Antibody Fv variants against a KTSC domain-containing protein

The site on this KTSC domain-containing protein, from the Sinorhizobium/Ensifer group, posed a problem of mixed chemistry. Its helices, strands and loops placed aromatic rings among arginines, histidines and acidic side chains. Covering nonpolar surface is generally favorable, but stripping water from a neighboring charge is costly unless the binder supplies a partner for it.

Target sequence: MRILRSSAILDSSAIHEVRYDVPRRTLSVWFLGNRRPYHYLDVPEEVYEELLHADSAGNYFNRHIRHHYGFLH

Starting Fv: VH: QVQLVQSGAEVKKPGASVKVSCKASGYLYPRSAIHWVRQAPGQGLEWMGRIILYDGFTKYAPRLQDRVTMTRDTSTSTVYMELSSLRSEDTAVYYCARLRDAKRVYWGQGTTVTVSS VL: DVVMTQSPLSLPVTLGQPASISCKSSQSLISPTGDSMLNWFQQRPGQSPRRLIYEASKRASGVPDRFSGSGSGTDFTLKISRVEAEDVGVYYCMQDARSLITFGQGTRLEIK

Backbone model:
């Protein structure tokens, strides 16, 4: 089993850090102003990769993640 | 505009399996999921599971996960739900649906499955 | 699993009068944007369900403004300001905040 993490400073006024756990298919998102992440569940790794490379991480999140996956906080 | 069109009604005996198809016409976002929801006569809605179209990744309701299998055929934009070891309590209308979208929720027309001796 | 509990389960209403349906979740449904991941569906007799409300309070396209949703976190309400004959059917709340989707038991609305 391997766990992939990235500590990316996103050029977004809404999201400052993301991490992805490959075995659990879990995308953790740290929103600005929040100490605890939101853990988005059953997220394909390709969605995480696209989020990392999006021109606007906030727009990508709202279009492709916010309503498509369940979460834990 | 997306339409979800399901296969026709089925009559099955206990112990058999049923496979219901759901064909999407129009554009679906490739990482979208198609959900399956059933409704026994006079009863509420029961979520069965979903399949992600892009990679075929599935999640099933725990009550059904031993008996349900969902698959997809991306070339025909069709998903399938198969329920095995049928019992009389599996008699229901089976819906495919696009849920988990802010603006665009679609339901298929429903497929009646009757399980009787 | 998030348990969704509706009340009442049967709701006879006089035509033209208001109706109100409660839905409670066993866990908070609040998203990072502050909205709650709570939906209301209407199922008319013999039809597939139709979404009325998403994010607890936002009306889906084509839904009459006599339908409104309110609430946050765990307590939610669907209101119909003036019940019409075509409003007969079963109403379901549904959460999509978690990996598993769950529905309330349904509320059957009937005209007295």
């Amino acid at each position: 089993m391997r766990i992939l993490r990235s500590s990316a400073i996103l050029d977004s006024s809404a999201i400052h850090e993301v991490r992805y756990d490959v075995p659990r298919r879990t995308l953790s998102v740290w929103f600005l102003g929040n100490r605890r992440p939101y853990h988005y569940l059953d997220v394909p790794e390709e969605v995480y990769e696209e989020l990392l490379h999006a021109d606007s991480a906030g727009n990508y999140f709202n279009r492709h993640i916010r309503h498509h996956y369940g979460f834990l906080h | 505009q997306v339409q979800l069109v399901q296969s026709g009604a089925e009559v099955k005996k206990p112990g058999a399996s049923v496979k219901v198809s759901c064909k999407a016409s129009g554009y679906l976002y490739p990482r979208s999921a198609i959900h399956w929801v059933r409704q026994a006569p006079g009863q509420g809605l029961e979520w069965m599971g979903r399949i992600i179209l892009y990679d075929g990744f599935t999640k099933y309701a725990p009550r059904l996960q031993d008996r349900v299998t969902m698959t997809r055929d991306t070339s025909t934009s069709t998903v399938y739900m198969e329920l095995s070891s049928l019992r009389s309590e599996d008699t229901a209308v089976y819906y495919c649906a696009r849920l988990r979208d802010a603006k665009r929720v679609y339901w298929g027309q429903g497929t009646t499955v009757t399980v009787s001796s | 699993d998030v348990v969704m509990t509706q009340s009442p389960l049967s709701l006879p209403v006089t035509l033209g009068q208001p109706a109100s349906i409660s839905c409670k979740s066993s866990q908070s449904l609040i998203s990072p944007t502050g909205d709650s991941m709570l939906n209301w569906f209407q199922q008319r007799p013999g039809q597939s369900p139709r979404r009325l409300i998403y994010e607890a309070s936002k009306r889906a396209s084509g839904v009459p403004d006599r339908f409104s949703g309110s609430g946050s976190g765990t307590d939610f309400t669907l209101k119909i300001s003036r019940v019409e004959a075509e409003d007969v059917g079963v109403y379901y709340c549904m959460q999509d905040a978690r990996s598993l989707i769950t529905f309330g038991q349904g509320t059957r609305l009937e005209i007295k």

All structures and binding effects described here were inferred by computation, and none was observed experimentally. Binder residues carry the prefix H: or L: for the heavy or light chain and are numbered sequentially along each chain. Unprefixed residues belong to the target. Each variant was made from, and compared with, the best design at that point, called the parent.

1. H:Y29S, in CDR-H1, increased predicted affinity. The starting design could not be placed reliably on the target, and the new serine made no consistent contact with it. Direct contacts therefore did not explain the gain, although removing a bulky ring may have let the loop settle differently. This variant became the parent.

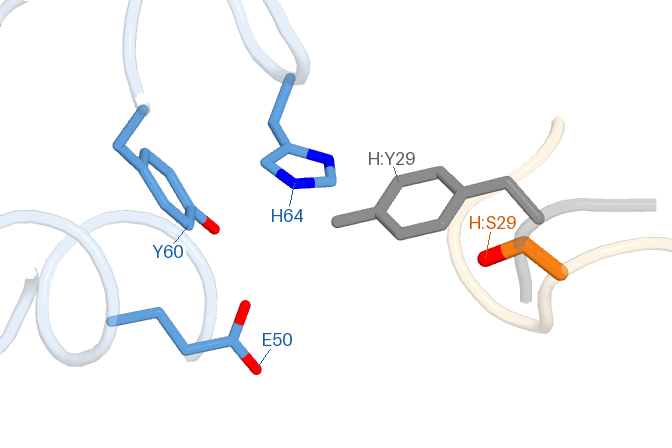
H:Y29S is shown with target E50, Y60 and H64, with the old side chain in gray, the new one in orange and target residues in blue. The close-ups each come from a single predicted structure, whose polar contacts are dashed; a bond that most other predictions lack is treated as absent in the text.

2. H:F57Y, in CDR-H2, was predicted to be neutral. Both rings lay against R25, on a target strand, and D42, in a loop. The added hydroxyl found no hydrogen-bond partner, suggesting that the shared ring did the work here. The parent kept phenylalanine.

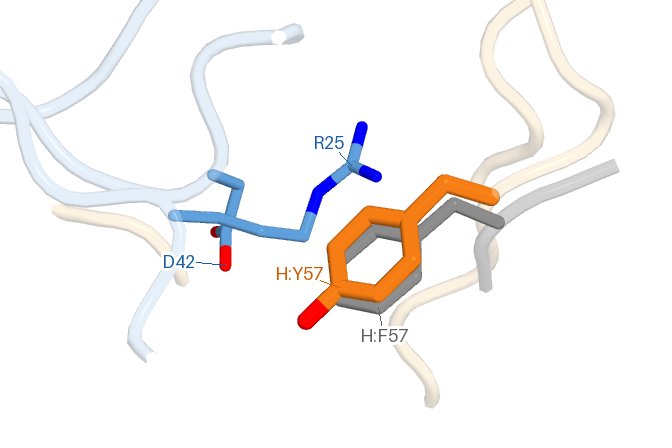
H:F57Y is shown beside target R25 and D42.

3. With L:T33Y, in CDR-L1, predicted binding was stronger. Threonine had touched and hydrogen-bonded to R66, whereas tyrosine packed against F31, F61 and R66 and hydrogen-bonded to N62. Reaching the target's aromatic rings apparently outweighed the loss of L:P32 packing against Y40 and of the salt bridge between L:E55 and R66. The mutation was carried forward.

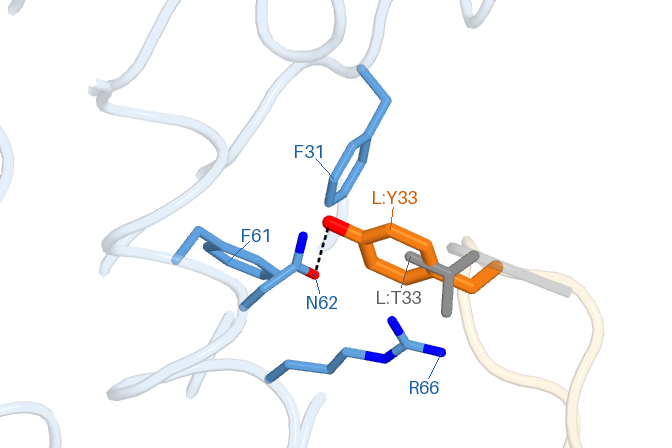
L:T33Y is shown among target F31, F61, N62 and R66.

4. The CDR-L3 charge reversal L:D96K ranked lower than the parent. Aspartate had only grazed G70, and lysine made similarly marginal contact with H67 and G70. Elsewhere, L:E55 regained its salt bridge to R66, but H:R31 lost its packing against H64, as did H:D101 against H68. The penalty may thus have arisen indirectly, through a shift across the interface. Aspartate was retained.

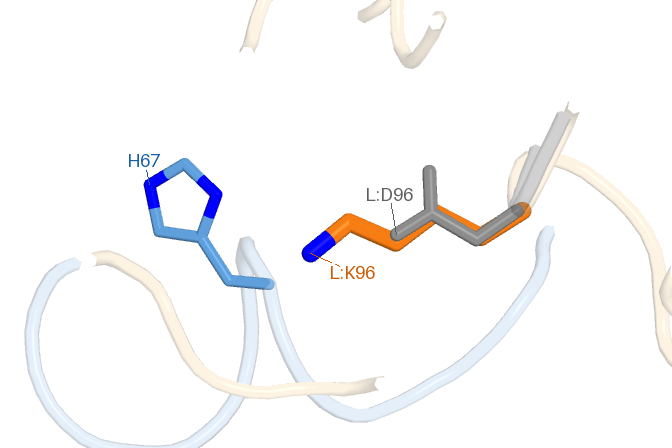
L:D96K is shown with target H67.

5. Combining H:R31L in CDR-H1, H:R100N in CDR-H3 and L:I30V in CDR-L1 decreased predicted affinity. H:R31 had formed a salt bridge with E50, hydrogen-bonded to Y60 and packed against V47 and H64, while leucine kept only the V47 contact. H:N100 preserved the packing and backbone hydrogen bond to H68, and L:V30 brushed Y38 and F71, where isoleucine had brushed F71. The L:E55 salt bridge to R66 returned, and H:D101 stopped packing against H68. Giving up the H:R31 contacts without replacement was a plausible cost, but no mutation was isolated. None was kept.

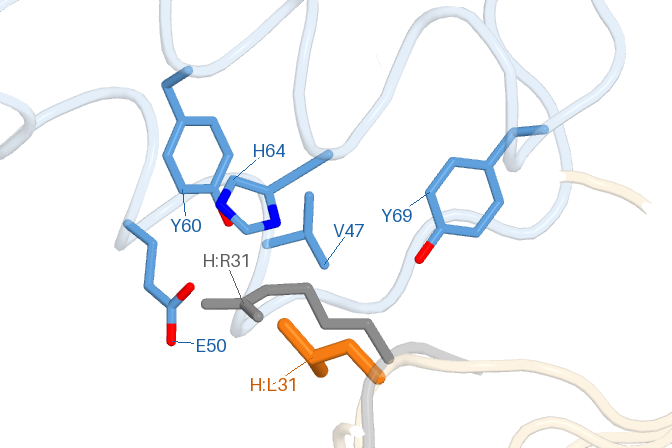
H:R31L is shown with target V47, E50, Y60, H64 and Y69.

6. L:P32V, in CDR-L1, was predicted to be strongly deleterious. Proline had rested against F31 and Y38 on the target's strands, and the valine variant yielded no reliable binding arrangement. Because valine is also small and nonpolar, the likely loss was proline's ring shape or its restraint of the loop backbone. Proline stayed.

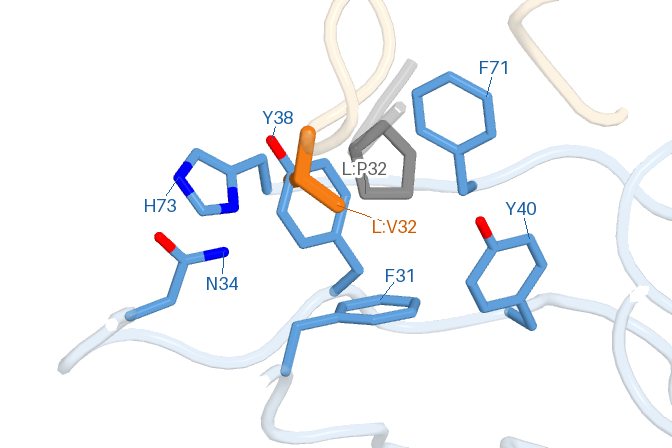
L:P32V is laid onto the parent's pose, with target F31, N34, Y38, Y40, F71 and H73.

7. Predicted affinity was far lower with H:F57K in CDR-H2. Phenylalanine had covered R25 and D42, but with lysine the position of the Fv became uncertain. Although lysine could in principle pair with D42, it lacks a flat face and would bring positive charge near R25. Together with the tolerance of tyrosine, this suggested a preference for an uncharged ring. The variant was set aside.

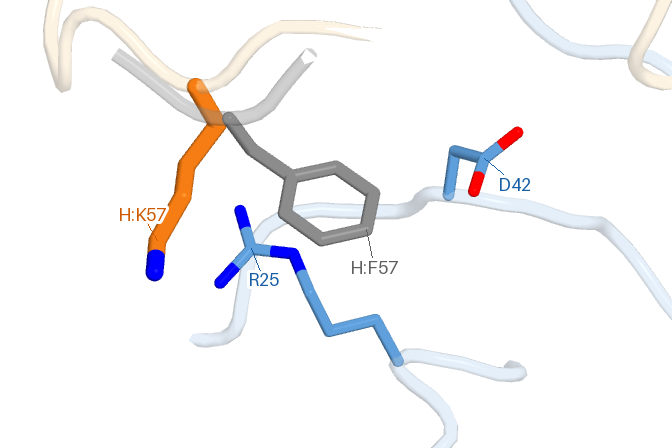
H:F57K is shown beside target R25 and D42.

8. L:S31D, in CDR-L1, produced a large increase in predicted affinity. Aspartate preserved serine's packing against F71 and added a salt bridge to the helical residue R66. L:P32 also regained Y40, while L:M37 lost its packing against F71 and L:S99 against L41. A short acidic side chain probably suited this spot because it could pair with the arginine without crowding the nearby rings. This variant became the parent.

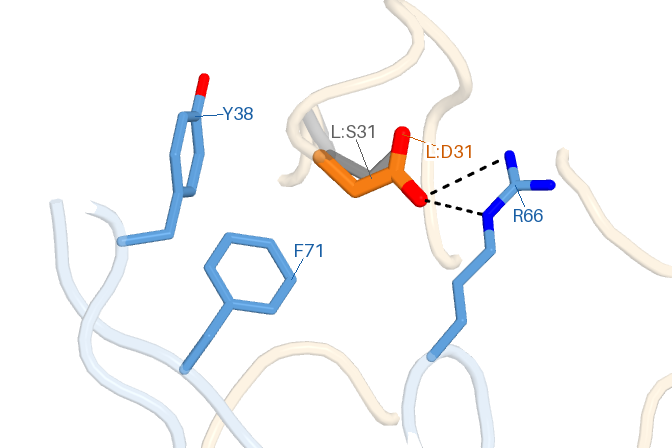
L:S31D is shown with target Y38, R66 and F71.

9. H:I52M, in CDR-H2, left predicted affinity essentially unchanged. Isoleucine had lightly touched R25, D42, P44 and Y69, whereas methionine packed against Y69. H:R31 meanwhile lost its hydrogen bond to Y60, so a small gain and a small loss may have offset each other. The parent was unchanged.

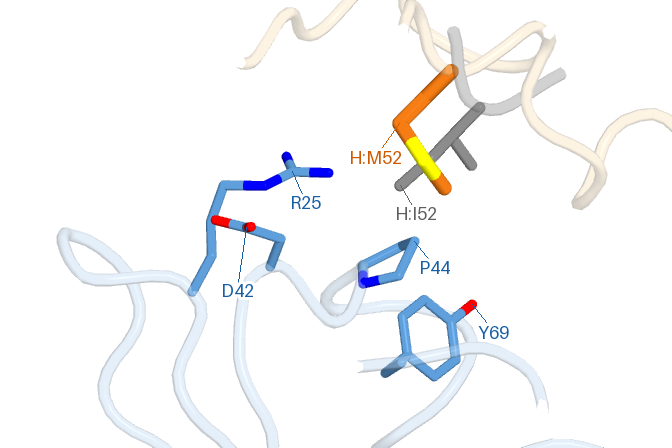
H:I52M is shown among target R25, D42, P44 and Y69.

10. The CDR-H1 variant H:P30R ranked about level with the parent. Neither proline nor arginine engaged the target consistently, which probably explained why so large a change in size and charge mattered so little. It was not adopted.

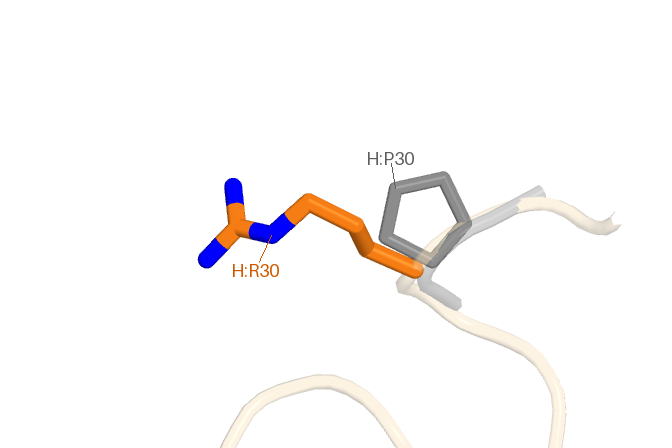
H:P30R is shown alone, with no target residue close enough to draw.

11. Predicted binding was much weaker with L:D31H in CDR-L1. Histidine hydrogen-bonded to Y40 and packed against Y40, F61, R66 and F71, but aspartate's salt bridge to R66 was gone. Although L:M37 recovered F71, L:P32 lost its packing against Y40, and L:Y33 against F61 and R66. The larger ring seemed to make its contacts at its neighbors' expense while failing to replace the negative charge. Aspartate was retained.

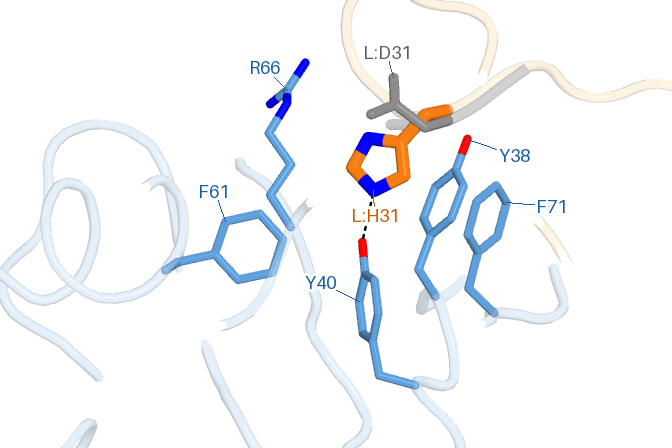
L:D31H is shown among target Y38, Y40, F61, R66 and F71.

12. H:A102P, in CDR-H3, was predicted to be neutral. Proline lay against H67 as alanine had, and L:S99 regained contact with L41. The position appeared to accept either compact nonpolar residue, with no evident benefit from a stiffer backbone. The parent kept alanine.

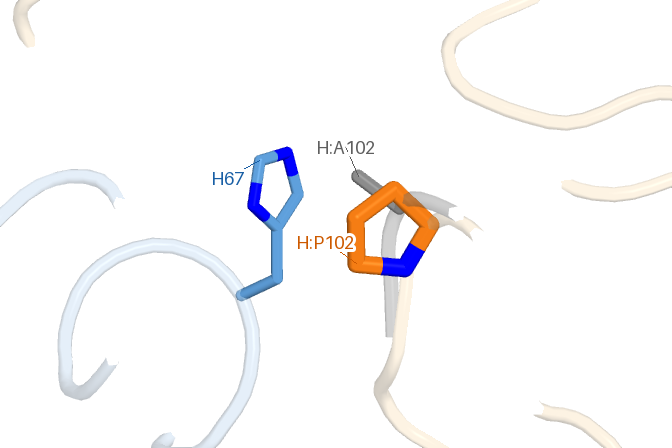
H:A102P is shown beside target H67.

13. At the adjacent CDR-H3 position, H:D101F lowered predicted affinity. Both side chains packed against H68, and H:I52 gained contact with P44, so the contacts did not account for the decline. Aspartate may have offered favorable electrostatics or better solvation. The mutation was dropped.

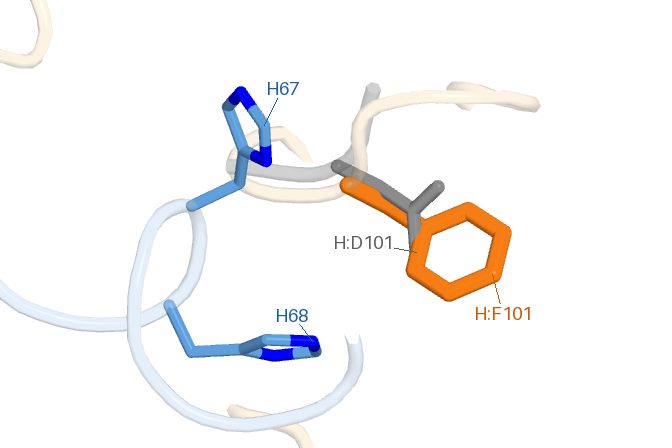
H:D101F is shown with target H67 and H68.

14. A variant carrying H:Y54L and H:F57L in CDR-H2 and L:D31T in CDR-L1 ranked far lower. H:L54 still touched P44 and E46 but lacked tyrosine's V47 contact and hydrogen bond to E50. H:L57 remained against R25 and D42, and L:T31 kept F71 but could not form the R66 salt bridge. H:I52 and H:D55 gained packing against P44, and L:M37 against F71, while L:P32 lost Y40. The missing salt bridge fitted the serine and histidine results at that position, though either leucine could also have contributed. The parent was retained.

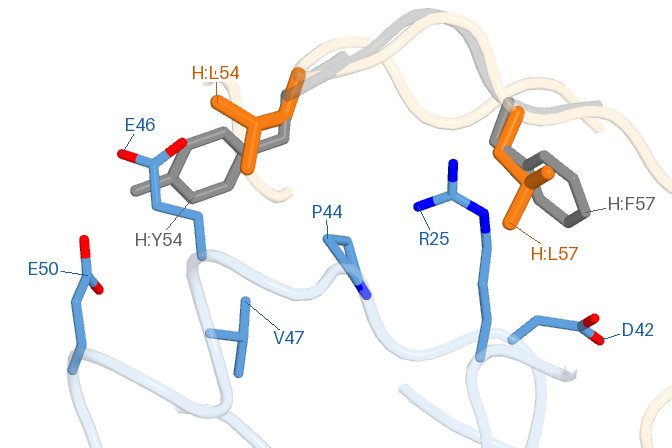
H:Y54L and H:F57L are shown with target R25, D42, P44, E46, V47 and E50.

15. L:A97D, in CDR-L3, sharply decreased predicted affinity. Both residues packed against F71 and shared a main-chain hydrogen bond with it, while L:P32 exchanged its Y40 contact for one with F71. Since the local contacts survived, a likely cost was partial burial of a carboxylate beside a nonpolar ring. Alanine stayed.

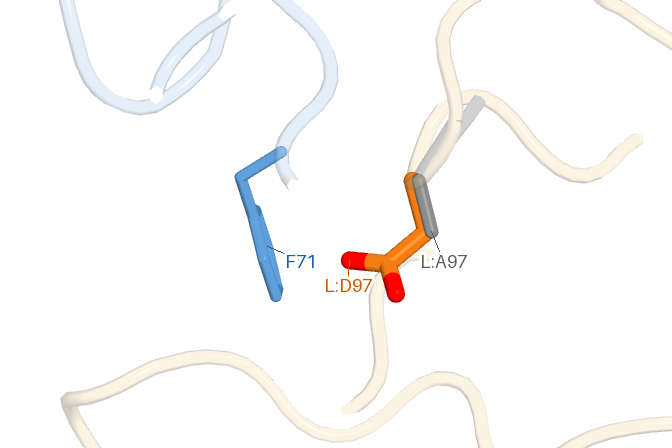
L:A97D is shown beside target F71.

16. Together, H:R31F in CDR-H1, H:I52M in CDR-H2 and L:E55D in CDR-L2 gave higher predicted affinity. H:F31 gave up arginine's E50 salt bridge, Y60 hydrogen bond and H64 contact, and instead lay across P44 and the helical residues E46, V47 and E50. H:M52 packed against P44, which isoleucine had only skimmed, and L:D55 kept glutamate's packing and hydrogen bond with H67. H:Y54 gained a hydrogen bond to E46, while H:K59 lost its salt bridge to D42. Better coverage around P44 may have outweighed the polar losses. H:I52M alone had been neutral, but the gain could not be assigned to any one mutation. All three were carried forward.

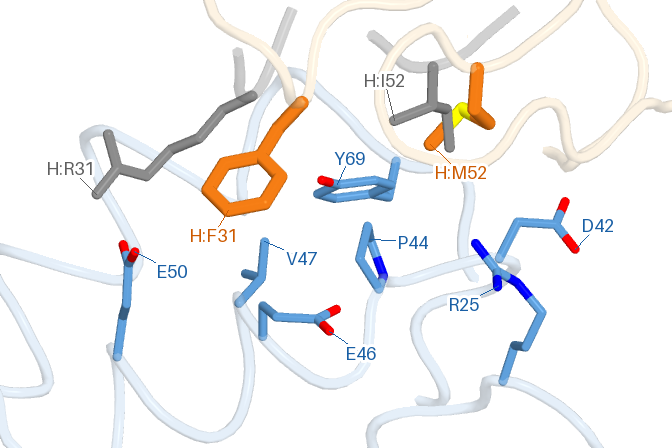
H:R31F and H:I52M are shown with target R25, D42, P44, E46, V47, E50 and Y69.

17. Predicted binding was about the same with L:A97S in CDR-L3. Serine maintained the packing and main-chain hydrogen bond with F71, although L:R98 lost its own hydrogen bond to the F71 backbone. Set against the aspartate result, this suggested that a small polar group was acceptable if uncharged. The parent kept alanine.

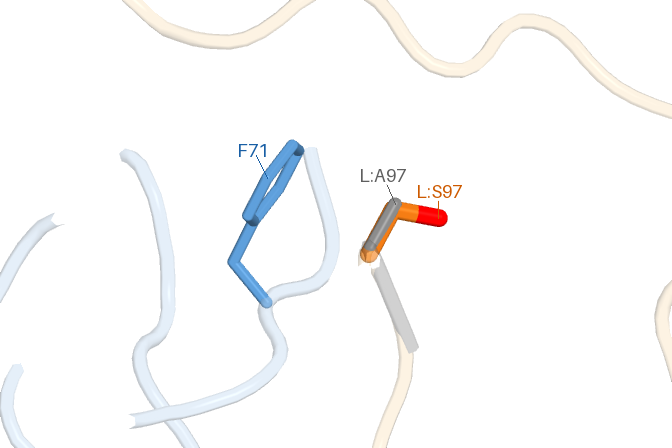
L:A97S is shown beside target F71.

18. H:M52L, in CDR-H2, made no appreciable difference to predicted affinity. Methionine's packing against P44 gave way to glancing contacts with R25, D42 and P44. As in the earlier exchange of isoleucine for methionine, the exact shape of this aliphatic side chain seemed unimportant. Methionine was retained.

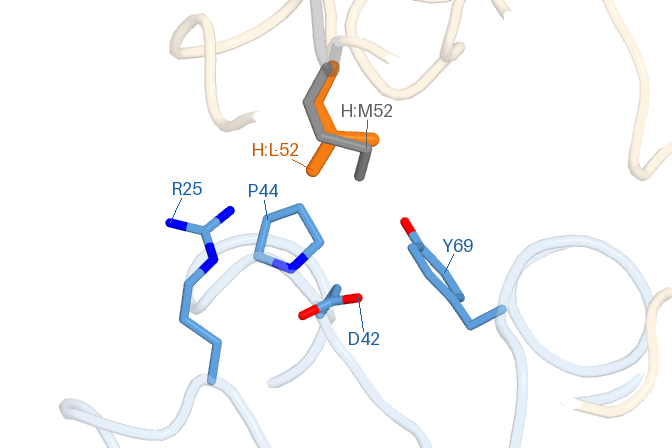
H:M52L is shown among target R25, D42, P44 and Y69.

The best design overall was variant 16, which carried H:Y29S, H:R31F, H:I52M, L:S31D, L:T33Y and L:E55D. It ranked far higher than the starting Fv, and its interface was predicted with confidence.

Final Fv: VH: QVQLVQSGAEVKKPGASVKVSCKASGYLSPFSAIHWVRQAPGQGLEWMGRIMLYDGFTKYAPRLQDRVTMTRDTSTSTVYMELSSLRSEDTAVYYCARLRDAKRVYWGQGTTVTVSS VL: DVVMTQSPLSLPVTLGQPASISCKSSQSLIDPYGDSMLNWFQQRPGQSPRRLIYDASKRASGVPDRFSGSGSGTDFTLKISRVEAEDVGVYYCMQDARSLITFGQGTRLEIK

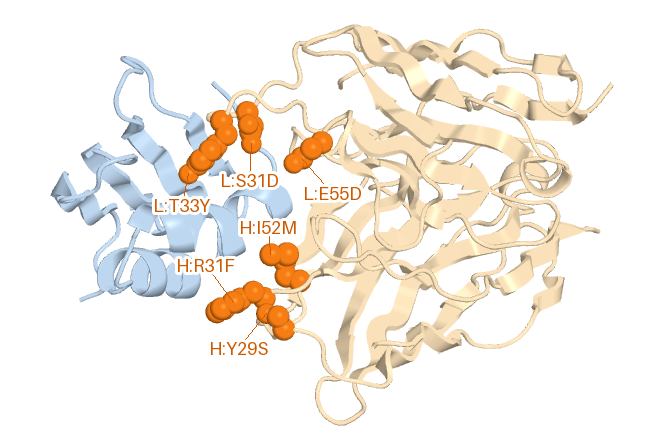
The whole final complex is shown with the target in pale blue, the binder in pale orange and side chains that differ from the start as orange spheres.

The predictions most clearly favored a CDR-L1 that addressed both R66 and its aromatic surroundings. This meant a short acid at L:D31, which paired with R66 alongside L:D35, a proline at L:P32 against F31, Y38 and Y40, and an aromatic ring at L:Y33 against F31, F61 and R66. In CDR-L3, L:A97 and L:R98 hydrogen-bonded to the F71 backbone, and a small, uncharged side chain was preferred at L:A97. H67 and H68 were met by L:D55 and CDR-H3, where H:D101 was favored over phenylalanine.

On the heavy-chain side, the predictions favored an aromatic ring at H:F57 over R25 and D42, whose charges were paired with H:D55 and H:R50, respectively, although those salt bridges were not tested by mutation. H:F31, H:M52 and H:Y54 covered the stretch from P44 to E50, with support for the two rings coming only from combined mutations. Serine was preferred to tyrosine at H:S29, while H:P30, H:M52 and H:A102 tolerated the alternatives tried. The changes to avoid, by these predictions, were removing the acid at L:D31, replacing L:P32, reversing the charge of L:D96, and introducing lysine at H:F57 or aspartate at L:A97.